Engineer: The target is holo-[acyl-carrier-protein] synthase, a bacterial enzyme, and the binder is a 91-residue minibinder.
Target sequence: MEIGVDIVEIDRIKKAVNNENFIRKIFTKEEINSIKQKKGESLYRHVAGRFAAKEAVSKVLGTGIGFFRWKDIEILPDKFGKPVVRLYGKALELAESRGFTRLLVSISHCRDYAVAFSMAEGGVKDESGKSFDDEADRQEGH
Starting binder sequence, our first template: MSIFEQLKKQVEELMEKFKVSEKDKKEIYKELEKFKKDPDAFEKAFEHLAEIAVLLAKAGGKSINIEEVKEAIRKAMKELAEEYQKLKKKQ
All structures and effects discussed here are computed from modelled interfaces, not measured by experiment.

Engineer: The first trial makes two substitutions on the binder's helix 1, I3->V and F18->L. What happens?

Analyst: Predicted affinity decreases sharply, so the template stays as it is. In the template, binder I3 packs against target M1, and binder F18 lies against target I7 and E9. With both side chains trimmed, the model no longer settles on a reliable placement, so the new contacts can't be read. Both replacements are smaller and still nonpolar, so lost contact area is a plausible cause, but the trial can't say which one matters more.

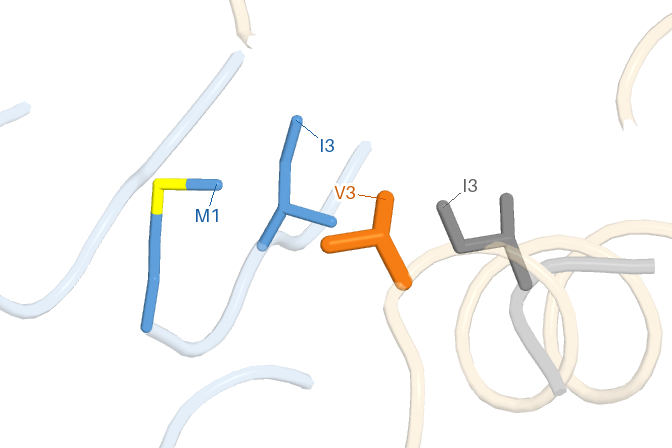
Close-up of I3->V near target M1 and I3, with the old side chain in gray, the new one in orange and the target's residues in blue. These views use one predicted model apiece and draw its polar contacts as dashes; only those that persist from model to model count as bonds in the text.

Engineer: Next, Q6->L on helix 1 and K75->R on helix 4. Q6 uses its side chain to hydrogen-bond the backbone of target M1 and I3.

Analyst: This pair is predicted to bind more weakly, and the template is kept. L6 still packs against target M1, E2 and I3, but its hydrogen bonds are gone. R75 actually gains some, to S108 and the backbone of H109. The likely cost is at position 6, where leucine has no polar group to replace the amide, though the two substitutions weren't separated.

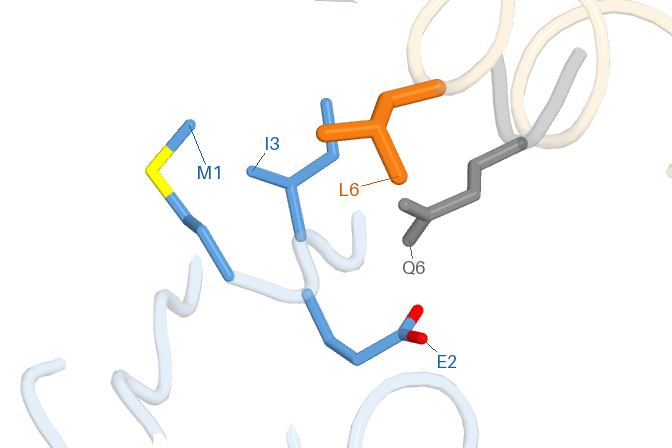
Close-up of Q6->L with target M1, E2 and I3.

Engineer: What about Q10->Y on helix 1 with E79->V on helix 4?

Analyst: Predicted binding is reduced, and the template doesn't change. Q10 had hydrogen-bonded the backbone of target I3 and V5 while packing on G4, V5 and K59, and E79 had hydrogen-bonded S106. The binder now sits in a different pose, where neither new residue holds a steady contact. Tyrosine is much bulkier than glutamine, so it may not fit the same space.

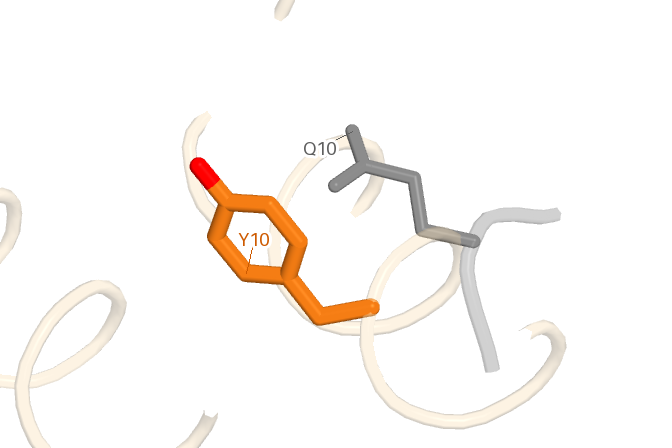
Close-up of Q10->Y, with the old binder laid onto the new pose and no target residue close enough to be drawn.

Engineer: The next trial has three substitutions: G60->V on helix 3, and E68->K and L87->E on helix 4.

Analyst: A large predicted loss, so none of them is carried forward. G60 had only slight contact with target E9 and Y113, E68 packed on C110, and L87 packed on R102 and L104. No dependable pose emerges for the variant. One reasonable suspicion is L87->E, which puts a charge where a nonpolar side chain had met L104, but the other two may contribute.

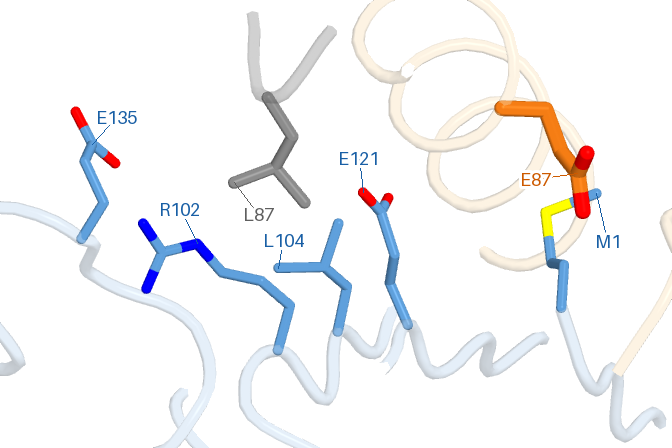
Close-up of L87->E, laid onto the earlier design's pose, with target M1, R102, L104, E121 and E135.

Engineer: Now Q6->N on helix 1, F42->M on helix 3, and S63->G in the loop before helix 4.

Analyst: This combination is expected to enhance affinity by a wide margin, and it becomes the new template. N6 hydrogen-bonds target E2 in place of Q6's bonds to the M1 and I3 backbone. M42 now packs on M1, which F42 hardly reached, and the backbone of neighbouring G61 hydrogen-bonds Y113. Some contacts disappear, including E79's hydrogen bond to S106. Asparagine keeps the amide on a shorter side chain, which may suit this spot, but the gain belongs to the three together.

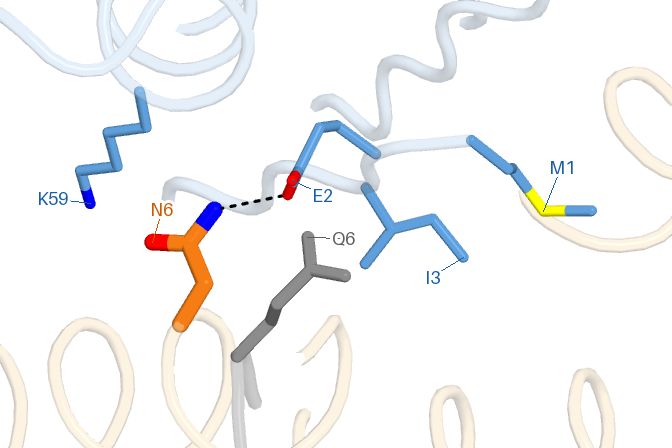
Close-up of Q6->N with target M1, E2, I3 and K59.

Engineer: On that template, try Q10->A and K17->Q on helix 1, plus M77->F on helix 4.

Analyst: Predicted affinity decreases strongly, and the template stands. Q10 and K17 each use their side chains to hydrogen-bond target backbone, Q10 at I3 and V5 and K17 at I7, while M77 packs on F117. The variant has no trustworthy pose. Alanine can't make Q10's side-chain hydrogen bonds, a likely part of the loss, though its share is unknown.

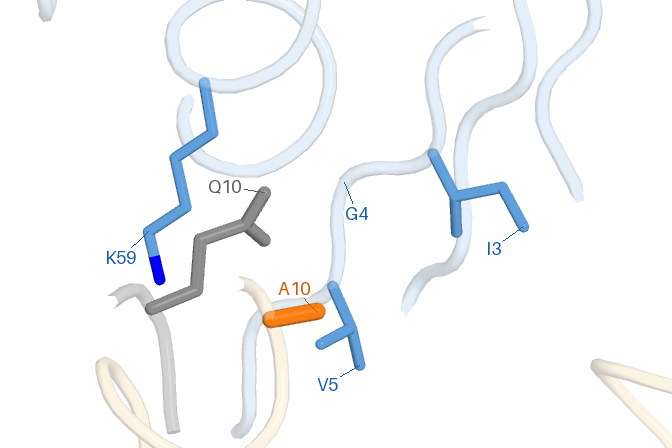
Close-up of Q10->A with target I3, G4, V5 and K59.

Engineer: Then three larger aromatics on helix 4: E68->Y, A72->Y and E83->W.

Analyst: They are predicted to bind much more weakly, so the template is retained. E68 forms a salt bridge with target R111, and E83 forms one with K82. A72 packs on H109, and its backbone hydrogen-bonds S108. The modelled complex becomes unreliable. Tyrosine at 72 probably needs room that alanine doesn't, and neither replacement for the glutamates carries their negative charge.

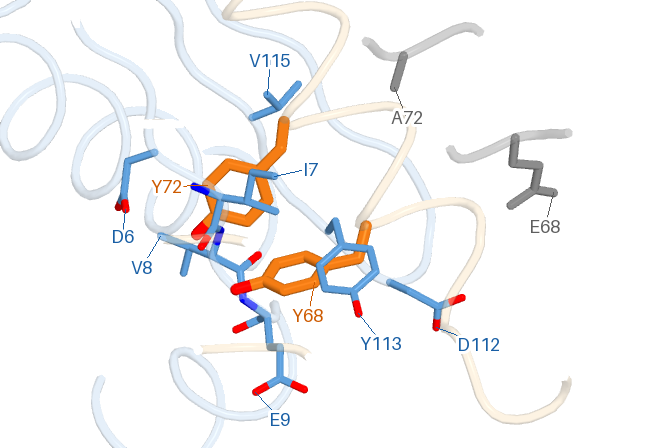
Close-up of A72->Y and E68->Y, laid onto the earlier design's pose, with target D6, I7, V8, E9, D112, Y113 and V115.

Engineer: What of Q10->Y again, now with A57->G on helix 3 and L80->D on helix 4?

Analyst: Predicted binding is greatly reduced, and the template is unchanged. L80 packs among target L104, V105, F117 and M119, while A57 packs on Y113 and hydrogen-bonds it through its backbone. The model gives no firm pose for the variant. Aspartate's charge is a poor match for that nonpolar cluster, which probably hurts, whatever the other two add.

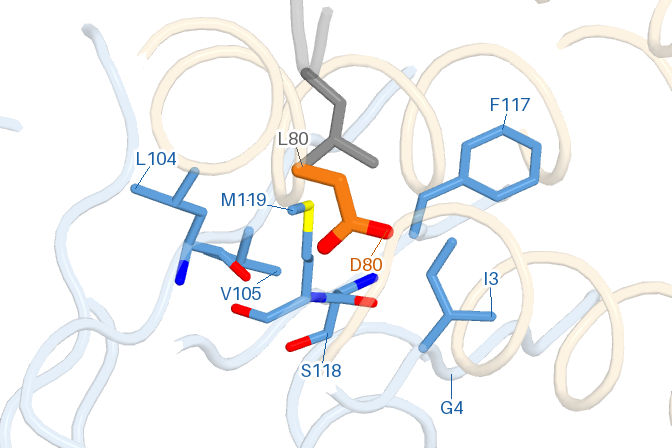
Close-up of L80->D, laid onto the earlier design's pose, with target I3, G4, L104, V105, F117, S118 and M119.

Engineer: The next set is F18->D on helix 1, G60->R on helix 3 and E83->S on helix 4.

Analyst: Another large predicted loss, with nothing carried forward. F18 packs on target I7 and E9, G60 lies close to E9 and Y113 without real packing, and E83 pairs with K82. Again the placement can't be trusted. D18 would bring a negative charge towards E9, which is negative too, so repulsion is one plausible contributor.

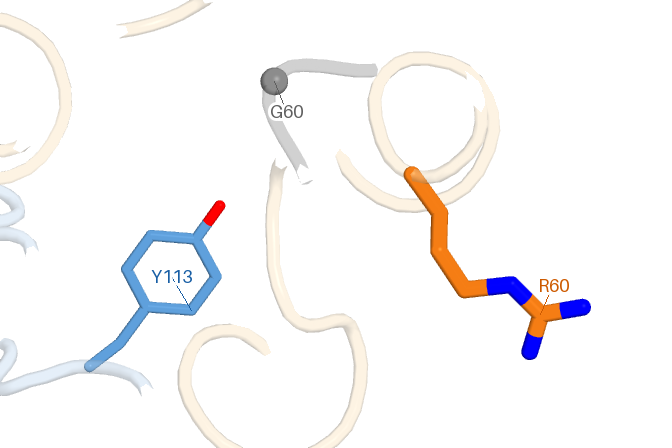
Close-up of G60->R, laid onto the earlier design's pose, with target Y113.

Engineer: A nonpolar pair now: I3->M on helix 1 and I73->V on helix 4.

Analyst: Predicted affinity increases, and this pair joins the template. The listed contacts are the same before and after: residue 3 packs on target M1 and I3, and residue 73 on V115 and F117. They therefore don't explain the gain. Methionine's longer, more flexible side chain may fill its site better, but V73 could equally be responsible.

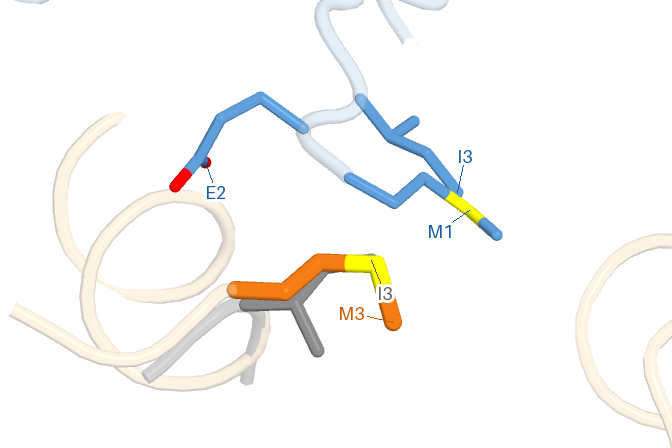
Close-up of I3->M with target M1, E2 and I3.

Engineer: Next come Q10->D on helix 1, E68->K on helix 4 and Q91->Y at the C-terminal end.

Analyst: The trio is expected to reduce affinity considerably, and the template holds. D10 still packs on target K59 but loses Q10's hydrogen bonds to the backbone of I3 and V5. K68 stays near C110, and residue 91 has no steady contact either way. Elsewhere, A57's backbone hydrogen bond to Y113 is lost. E68->K also places a positive charge near R111, an unfavourable pairing that may add to the damage.

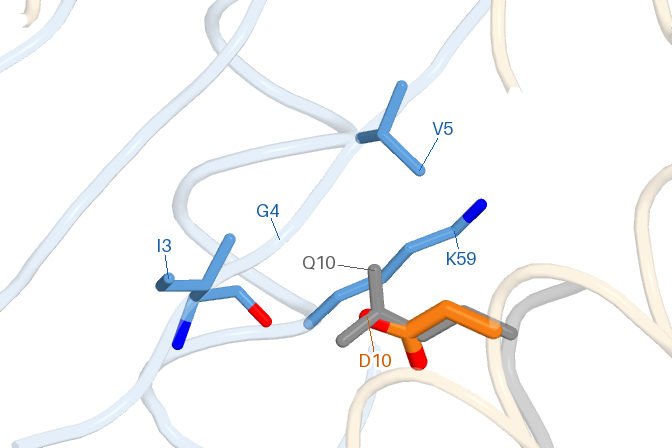
Close-up of Q10->D with target I3, G4, V5 and K59.

Engineer: How about M3->V and N6->Q on helix 1, with G61->A in the loop after helix 3?

Analyst: It is predicted to bind far more weakly, so the template keeps M3, N6 and G61. M3 had packed on target M1 and I3, N6 had hydrogen-bonded E2 and the backbone of K59, and G61 had hydrogen-bonded Y113 through its backbone. The pose shifts, and V3 and Q6 lose steady contact altogether. The shorter valine may simply reach less of M1, though the three changes can't be told apart.

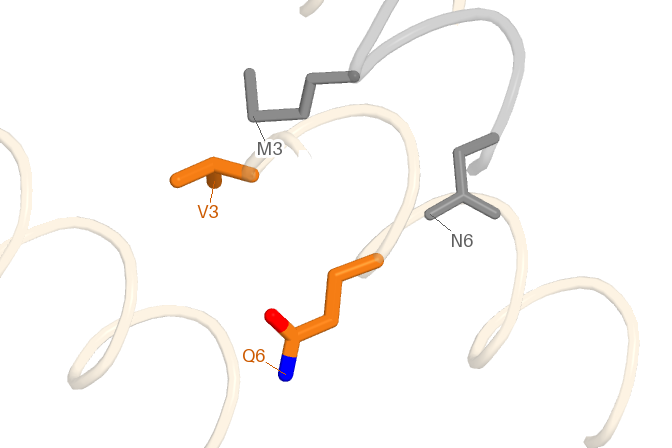
Close-up of N6->Q and M3->V, with the old binder laid onto the new pose and no target residue close enough to be drawn.

Engineer: Then F46->H on helix 3, with E79->K and E82->Q on helix 4.

Analyst: A steep drop in predicted affinity; the template is kept. F46 packs on target M119, and H46 finds no steady contact. K79 stays near S106 and I107, as E79 did, and residue 82 touches nothing before or after. K17 gains a salt bridge with D6, yet M42's packing on M1 is lost. Histidine is smaller and more polar than phenylalanine, so it probably suits M119 less well.

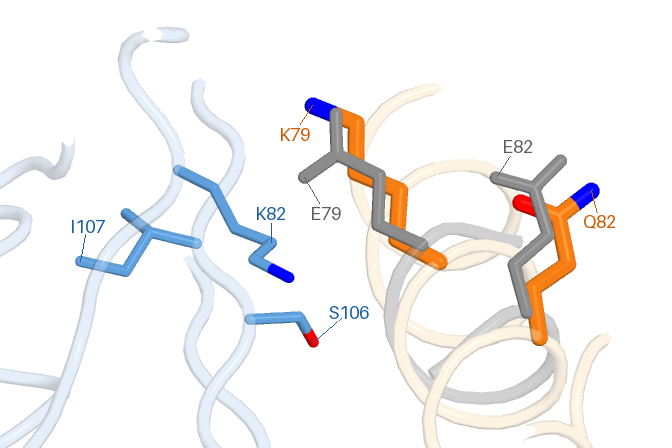
Close-up of E79->K and E82->Q with target K82, S106 and I107.

Engineer: Three more: A53->G on helix 3, and E68->K and E79->S on helix 4.

Analyst: Predicted binding is much reduced, and the template is untouched. A53 packs on target F117, a contact G53 doesn't keep. A57 also loses both its packing and its backbone hydrogen bond at Y113. Removing alanine's methyl group takes away nonpolar surface, which could account for some of the loss, alongside the charge reversal at 68.

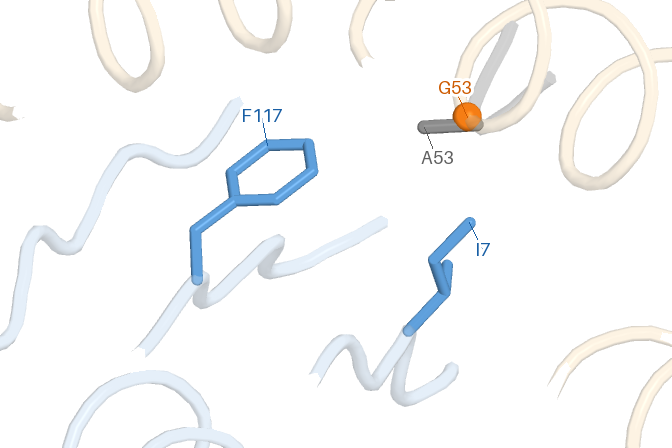
Close-up of A53->G with target I7 and F117.

Engineer: What about P39->E in the loop before helix 3, V54->I on helix 3 and A81->S on helix 4?

Analyst: Predicted binding is improved, and all three enter the template. None of these positions has a steady target contact before or after, so the interface doesn't explain the gain. An effect on the binder's own fold is possible, but nothing here shows it.

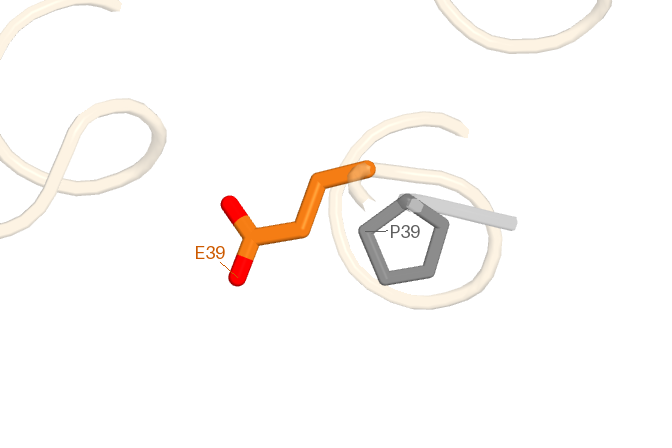
Close-up of P39->E, with no target residue close enough to be drawn.

Engineer: Now F18->W on helix 1, F35->N on helix 2 and K75->I on helix 4.

Analyst: A marked predicted loss, so the template remains. W18 still packs on target I7 but trades E9 for Y113, N35 has no steady contact, and I75 packs on S108. Meanwhile K17's hydrogen bond to the I7 backbone and A57's to Y113 both vanish. Tryptophan's extra bulk may disturb its surroundings, though the other substitutions could share the blame.

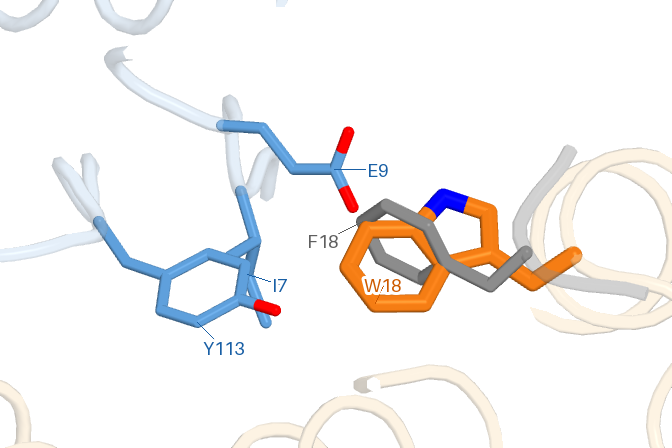
Close-up of F18->W with target I7, E9 and Y113.

Engineer: Next, N6->M on helix 1, A57->K on helix 3 and Y84->R on helix 4.

Analyst: Predicted affinity falls heavily, and the template stays put. N6 hydrogen-bonds target E2 and the K59 backbone, A57 sits against Y113, and Y84 packs on M1 and M119. The variant yields no dependable pose. M6 gives up the amide that makes those hydrogen bonds, a probable cost, but three altered contact sites leave the cause open.

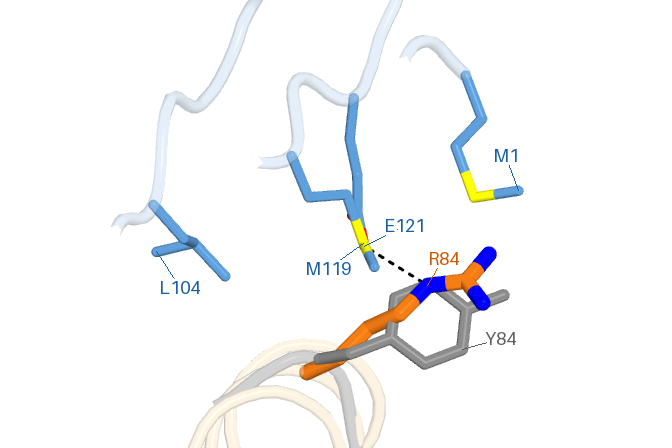
Close-up of Y84->R with target M1, L104, M119 and E121.

Engineer: And F18->Y on helix 1 with A76->I and L80->S on helix 4?

Analyst: The set is predicted to bind much more weakly, so the template is again retained. F18 packs on target I7 and E9, L80 on L104 and M119, and A76 on F117, with a backbone hydrogen bond to S106. No reliable placement survives. Serine offers far less nonpolar surface than leucine, which likely weakens that patch.

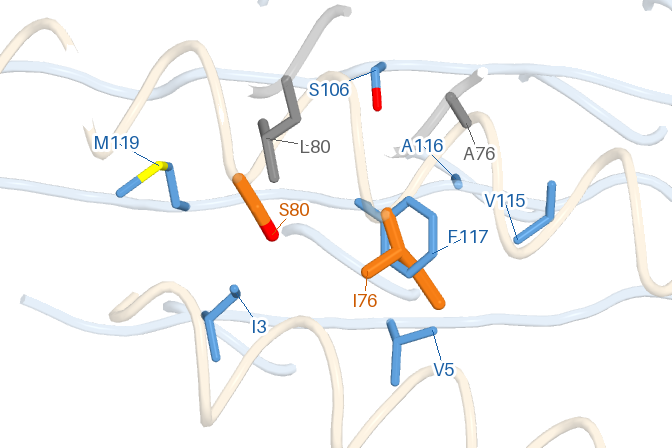
Close-up of L80->S and A76->I, laid onto the earlier design's pose, with target I3, V5, S106, V115, A116, F117 and M119.

Engineer: Which design is the overall best, then?

Analyst: The template from the P39->E, V54->I and A81->S trial. It also carries I3->M, Q6->N, F42->M, S63->G and I73->V, and its predicted gain over the starting design is large.
Best design sequence: MSMFENLKKQVEELMEKFKVSEKDKKEIYKELEKFKKDEDAMEKAFEHLAEIAILLAKAGGKGINIEEVKEAVRKAMKELSEEYQKLKKKQ

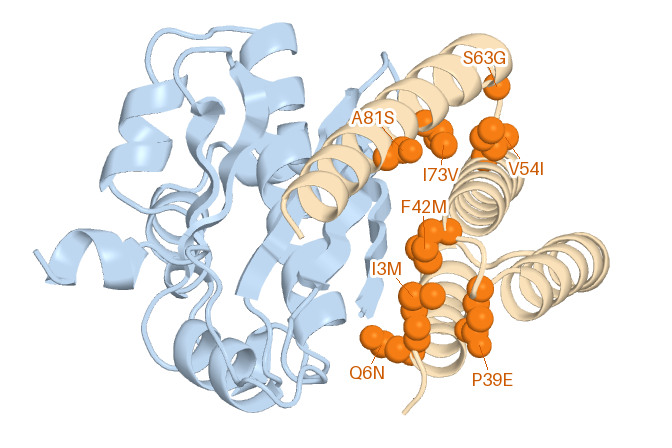
The whole final complex, with the target in pale blue, the binder in pale orange and the side chains that differ from the start as orange spheres.

Engineer: What does this target want from a binder?

Analyst: On helix 1, the predictions favor a long nonpolar side chain at 3, against target M1 and I3; both trials with valine there lose. Position 6 favors asparagine: leucine, methionine and a return to glutamine all come with losses. Q10 should stay, since tyrosine, alanine and aspartate each accompany weaker predicted binding. F18 should too, as leucine, aspartate, tryptophan and tyrosine all fare worse in their sets.

On helices 3 and 4, the target's L104, F117 and M119 call for nonpolar partners such as F46, A53 and L80. Small residues look safest at 57, 72 and 76, where the binder's backbone hydrogen-bonds Y113, S108 and S106. Glutamates at 68 and 83 suit the positive R111 and K82.

What to avoid is charge in the nonpolar patches, bulk where the backbones run close, and positive charge near R111. Nearly all these substitutions were tested in groups, so each lesson is a lead rather than a proven single effect.